The binder covers a patch on an HPr family phosphocarrier protein from Oscillospiraceae, made of two helical stretches and the loops beside them. This surface mixes exposed hydrophobic side chains with polar groups and accessible backbone. The binder is a 121-residue nanobody, numbered sequentially along its chain and not by an antibody scheme. All structures and binding effects here are computed predictions, plausible but unmeasured.

Target sequence: MTHVKVFFKSANDIKLFIHKLSGYDAAATIGDPENRVNAKSIIGIFSQDLSKPLTLNIDCDHCPEVLDDISEFIVKEDDR

Starting nanobody: QVQLQESGGGLVQAGGSLRLSCAASRSISSFSGMNWYRQPPGMQRELVATIFIGGSTNYADSVKGRFTISRDRARNTVYLQMNSLKPEDTGVYYCNAEEIPFDSLDSPDYWGQGTQVTVSS

Predicted structure:
Amino acid sequence: MTHVKVFFKSANDIKLFIHKLSGYDAAATIGDPENRVNAKSIIGIFSQDLSKPLTLNIDCDHCPEVLDDISEFIVKEDDR
Amino acid sequence: QVQLQESGGGLVQAGGSLRLSCAASRSISSFSGMNWYRQPPGMQRELVATIFIGGSTNYADSVKGRFTISRDRARNTVYLQMNSLKPEDTGVYYCNAEEIPFDSLDSPDYWGQGTQVTVSS
Repeated sequence: MTHVKVFFKSANDIKLFIHKLSGYDAAATIGDPENRVNAKSIIGIFSQDLSKPLTLNIDCDHCPEVLDDISEFIVKEDDR
Repeated sequence: QVQLQESGGGLVQAGGSLRLSCAASRSISSFSGMNWYRQPPGMQRELVATIFIGGSTNYADSVKGRFTISRDRARNTVYLQMNSLKPEDTGVYYCNAEEIPFDSLDSPDYWGQGTQVTVSS
């Protein structure tokens, strides 16, 4: 299971994100724990609070190709 | 066919305020998001503010705390309240509306003609 934070600047970001993510078989969920939805669902994502980063969970242990494709949406914590 | 009409631009002194309006020819509840972009002189167009269909808003870092996007669904209009304006806010401001892309990446975007905002020091 892979966990990253994603942030969408506009509705076009969401469109591209779902398109890219839907090209992979791995299941994915997105959102706050209380309101987690299918990350490949347009209606589901638009139901989220899009003013802040969202937690994305991808059902894969090692999927660098997925993370690379969606990298433009990933928010990195600045630890170093 | 969707038309977007911006208004409210003009010349203002630094520290001043302007309110931009974007009137849509179709219900704004039918778009996945509506946006304000700006194009400073000699630079690329940049996203300034977004309001999503569900009401969430996002802002560029350079305008957070100074600009507010809002909407009036009954009048099919989106607003950009711009306070504490700076000379670097000068540019052409564009309204943009995004269709809900149920099965297509190529869902159309709609753009207004732009309104000039000039902030003098």

In the starting design, the binder's CDR2 lies against target Phe46, Leu50 and the loop from Phe7 to Ser10. CDR3 reaches the target helix bearing Ala11, Asn12 and Lys15, while framework Leu47 rests on target Lys9. Each variant is made from the current lead, meaning the best design so far, and compared with it.

The first variant changes Ser32 to Ala in CDR1, where the serine lies against target Phe46. The substitution is predicted to strengthen binding, and this design becomes the current lead. Alanine keeps the same contact, and its methyl group probably suits an aromatic ring better than a hydroxyl does.

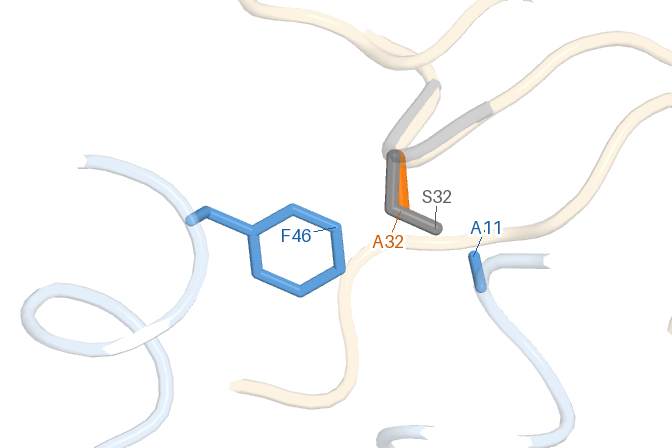
Ser32 to Ala beside target Ala11 and Phe46, with the old side chain in gray, the new one in orange and target residues in blue. Each close-up shows one of several predicted models, with close polar atoms joined by dashes; the description keeps to bonds found in a majority of the models.

Phe52 to Met alters a CDR2 residue that touches five target residues: Ser10, Ala11, Ile14, Phe46 and Leu50. Predicted affinity falls sharply, so Phe52 stays. The variant has no reliably modelled binding mode. Methionine is hydrophobic too, but its flexible chain presumably cannot fill this site as a flat, rigid ring does.

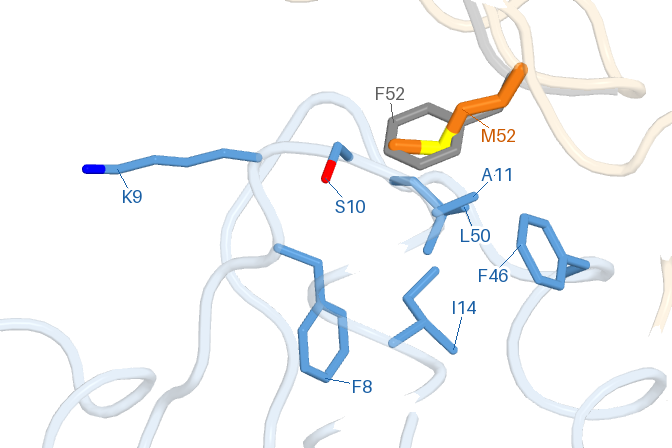
Phe52 to Met, with target Ser10, Ala11, Ile14, Phe46 and Leu50 among the residues shown.

Next door, Ile53 to Gln replaces a side chain that rests on target Phe46. This variant is expected to be a weaker binder and is set aside. Its position on the target is uncertain, but a longer, polar side chain is plausibly a poorer partner for the ring.

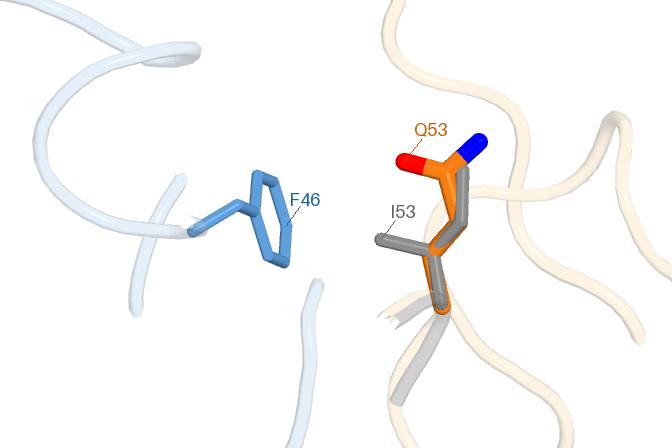
Ile53 to Gln next to target Phe46.

Gly33 to Pro changes a CDR1 residue that only grazes target Ala11. Predicted binding is much weaker, and the glycine is kept. No dependable complex emerges. Proline adds bulk, restricts the backbone and removes an amide hydrogen, any of which could disturb the loop.

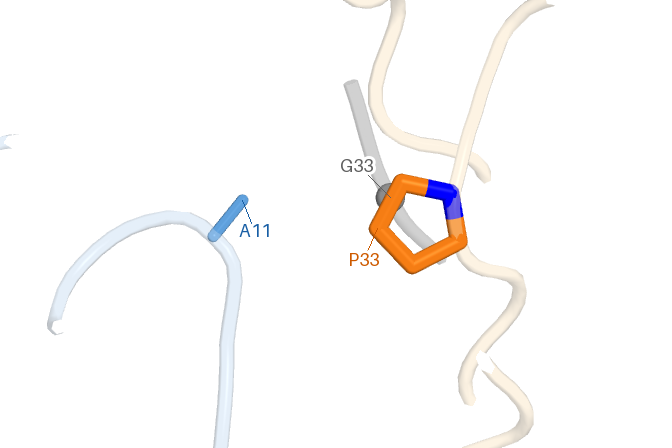
Gly33 to Pro near target Ala11.

Ile53 to Leu tries an isomer of the residue lying on target Phe46. Predicted affinity falls, and the current lead is unchanged. Leucine hardly reaches the ring. The two side chains are similarly hydrophobic, so shape is the likely difference: isoleucine branches at the beta carbon, and leucine one carbon farther out.

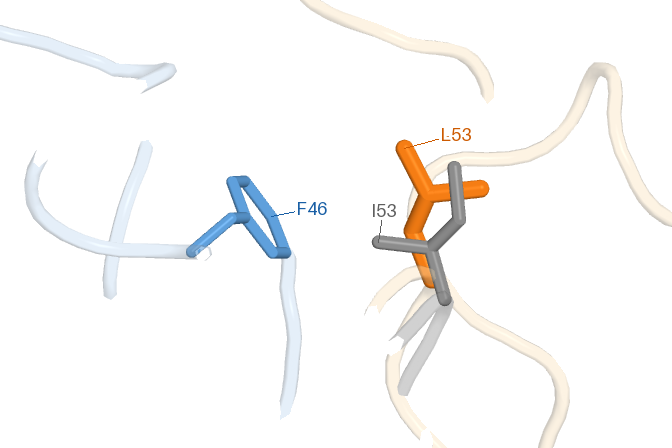
Ile53 to Leu alongside target Phe46.

Ile53 to Phe puts an aromatic side chain in place of the same aliphatic contact with target Phe46. It is predicted to weaken binding greatly and is dropped. The complex cannot be modelled with confidence, so there is no evidence of ring stacking. The larger side chain may simply not fit.

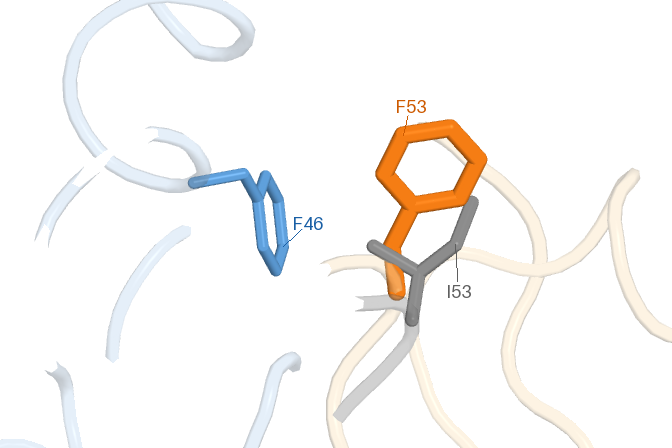
Ile53 to Phe, shown with target Phe46.

One variant combines Asn58 to Val in CDR2 with Pro101 to Ser in CDR3. The asparagine lies on target Phe7 and hydrogen-bonds to the backbone of target Phe8, while the proline contacts target Lys15 and Ile42. Predicted affinity rises sharply, and both substitutions enter the current lead. Val58 gives up the hydrogen bond but stays on Phe7. Ser101 only brushes Lys15, and the binder's Phe102 now meets Ile42. Valine may be the better nonpolar partner for Phe7, and losing the proline may let CDR3 settle differently, but neither substitution is tested alone, so the credit cannot be assigned.

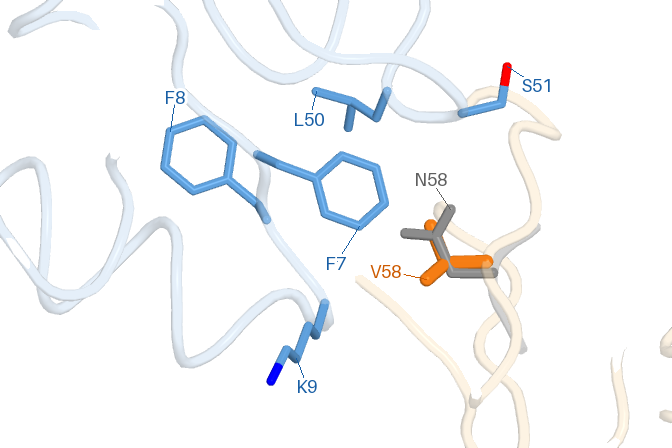
Asn58 to Val, with target Phe7, Phe8, Lys9, Leu50 and Ser51.

Ile53 to Arg brings a long, charged side chain to the spot where isoleucine meets target Phe46. The result is expected to be a much weaker binder, so isoleucine remains. Arginine makes no lasting contact with the target. The position appears to suit a compact hydrophobic group, which arginine cannot supply.

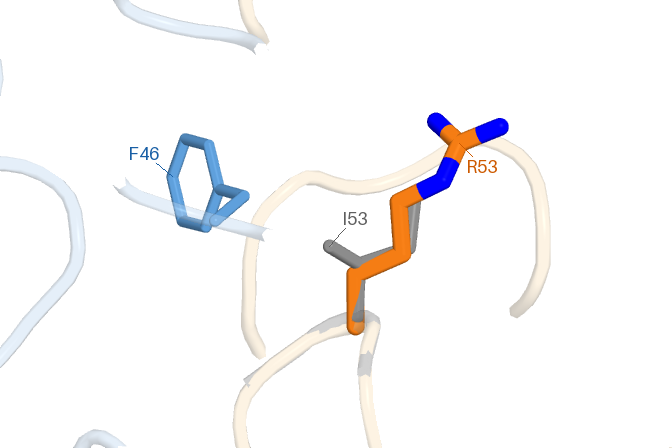
Ile53 to Arg near target Phe46.

Leu105 to Val shortens a CDR3 side chain that lies against target Lys15 and His19. Predicted binding is about the same, and the substitution is not adopted. Valine keeps the His19 contact and loses the one with Lys15, which suggests that the latter contributes little.

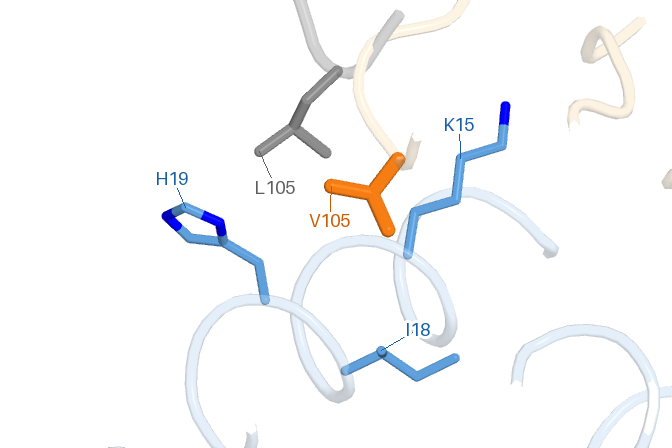
Leu105 to Val with target Lys15, Ile18 and His19, the old binder laid onto the new pose.

Asp109 to Arg reverses the charge of a CDR3 residue that hydrogen-bonds to target Asn12. Predicted affinity holds roughly level, and the current lead keeps its aspartate. Arginine scarcely touches Asn12, and the binder's Glu98 also loses a hydrogen bond to that residue. These bonds may be worth little on balance, perhaps because water can replace them.

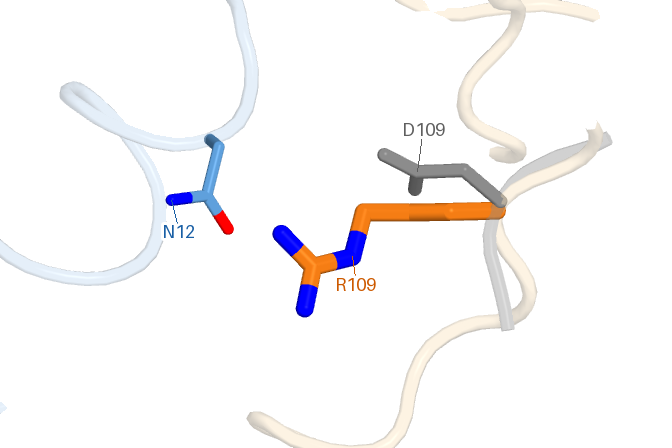
Asp109 to Arg beside target Asn12.

Gly54 to Asn adds a side chain at a CDR2 position that has no consistent contact with the target. Predicted binding is stronger, and this variant takes over as the current lead. Asn54 hydrogen-bonds to the backbone of target Phe46 and Gln48 and also rests against Phe46. A short amide side chain seems well suited to the backbone groups available where the target's helix gives way to a loop.

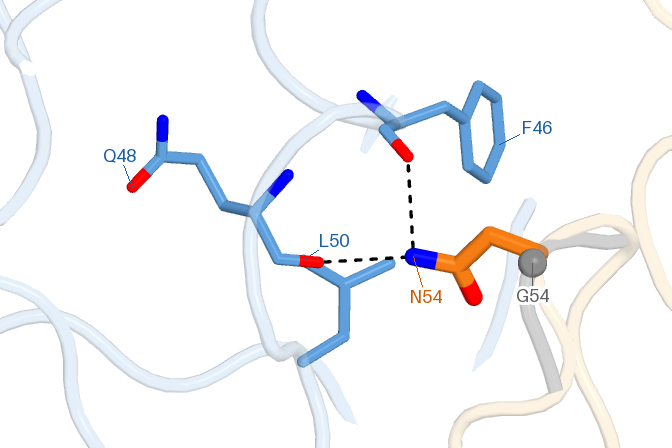
Gly54 to Asn, with target Phe46, Gln48 and Leu50.

Ile53 to Val trims one carbon from the side chain that contacts target Phe46. There is no clear change in predicted affinity, and Ile53 is retained. Valine still sits on the ring, and elsewhere the binder's Phe102 picks up target Lys15. Of the replacements tried here, only valine shares isoleucine's beta branch and only valine is tolerated, which points to a need for that compact shape.

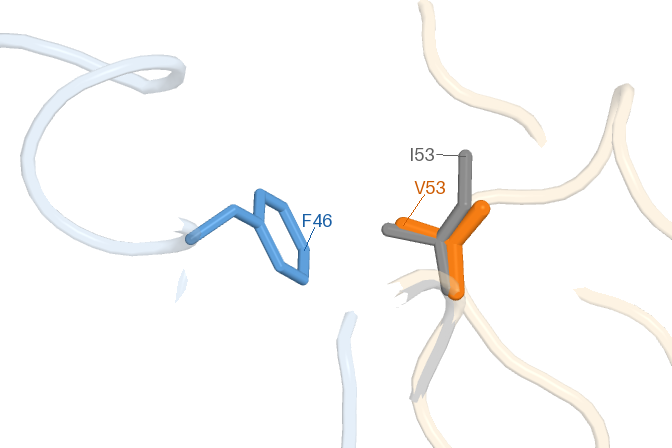
Ile53 to Val against target Phe46.

Ser104 to Thr adds a methyl group to a CDR3 residue in marginal contact with target Lys15. Predicted binding is essentially unchanged, so the variant is not carried forward. Threonine is just as peripheral, which probably explains the lack of effect. The binder's Asn54 stops packing against target Phe46, at no evident net cost.

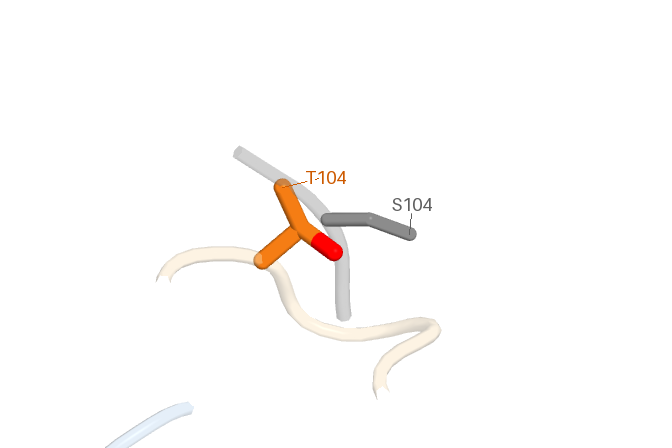
Ser104 to Thr, with no target residue near enough to be drawn.

Phe52 to Arg exchanges the ring nestled among target Ser10, Ala11, Ile14, Phe46 and Leu50 for a positively charged side chain. This is predicted to weaken binding severely, and the current lead stands. The variant finds no credible placement on the target. Burying a charge here would be costly, and since methionine also fares poorly, the ring's shape probably matters as well.

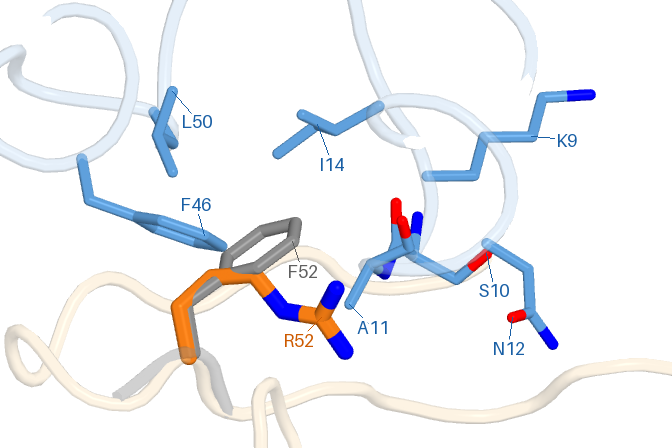
Phe52 to Arg laid onto the earlier design's pose, with target Ser10, Ala11, Ile14, Phe46 and Leu50 among the residues drawn.

Pro108 to Ser changes a CDR3 residue that makes no persistent contact with the target. Predicted affinity rises, and the variant becomes the current lead. Serine also stays clear of the target, but three other binder residues gain contacts: Ile100 with target Ala11, Phe102 with target Phe46, and Leu105 with target Ile18. The effect is probably indirect, with a less constrained backbone letting the loop bring its hydrophobic side chains onto the surface.

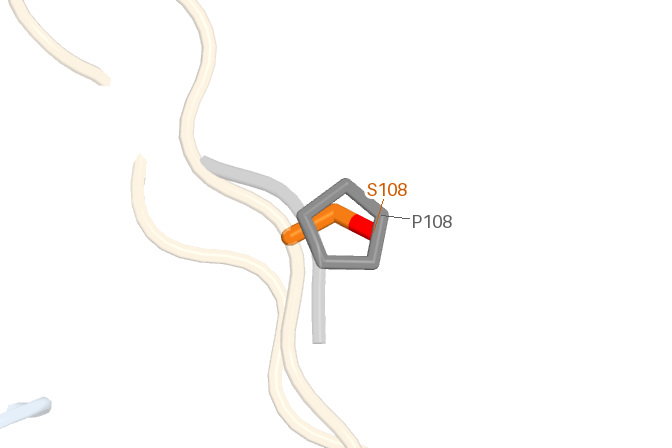
Pro108 to Ser, with no target residue within drawing range.

Ser56 to Asp alters a CDR2 residue that lies against target Leu50 and hydrogen-bonds to its backbone. The variant is expected to be a far weaker binder and is discarded. Its modelled complex is too uncertain to show contacts. Aspartate normally cannot donate a hydrogen bond as a hydroxyl can, and it would place a negative charge near the target's hydrophobic Leu50 and acidic Asp49.

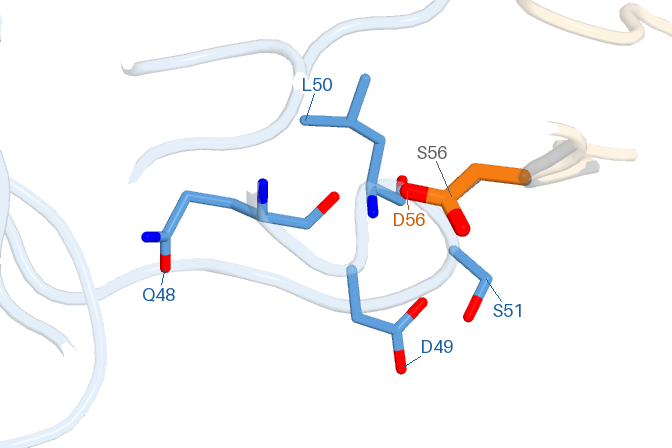
Ser56 to Asp laid onto the earlier design's pose, with target Gln48, Asp49, Leu50 and Ser51.

The best design overall carries Ser32 to Ala, Gly54 to Asn, Asn58 to Val, Pro101 to Ser and Pro108 to Ser. Its predicted binding is much stronger than that of the starting nanobody, and its interface is modelled with confidence.

Final nanobody: QVQLQESGGGLVQAGGSLRLSCAASRSISSFAGMNWYRQPPGMQRELVATIFINGSTVYADSVKGRFTISRDRARNTVYLQMNSLKPEDTGVYYCNAEEISFDSLDSSDYWGQGTQVTVSS

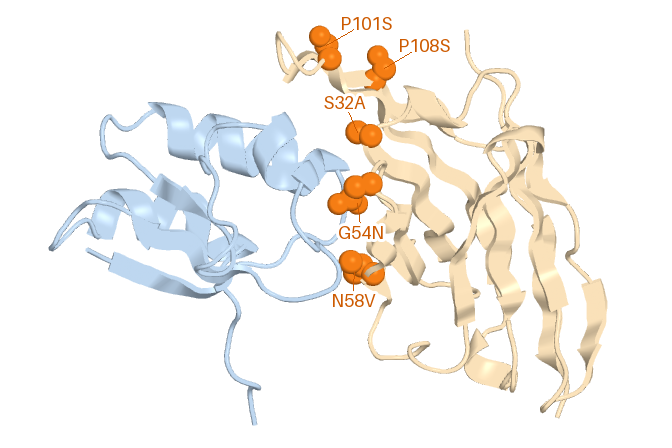
The whole final complex, with the target in pale blue, the binder in pale orange and the side chains that differ from the start as orange spheres.

The predictions favor a binder built around target Phe46 and the hydrophobic surface next to it. On the binder, that means an aromatic ring at 52 reaching target Ile14, Phe46 and Leu50, a small nonpolar residue at 32, and a beta-branched isoleucine or valine at 53. Beside this core, they favor short, neutral polar side chains that bond to the target's backbone: Asn54 to target Phe46 and Gln48, and Ser56 to target Leu50. Val58 on target Phe7 is supported only together with Ser101.

In CDR3, the preferred design has serines in place of both prolines, with Phe102 covering target Ile42, Ile43 and Phe46, and Leu105 on target Ile18 and Ile42. Glu98 hydrogen-bonds to the target from Ser10 to Asn12, though it is never substituted. Binder positions 104, 105 and 109 each tolerate the one replacement tried. The substitutions to avoid, by these predictions, are methionine or arginine at 52, leucine or a bulkier or polar residue at 53, proline at 33, and aspartate at 56.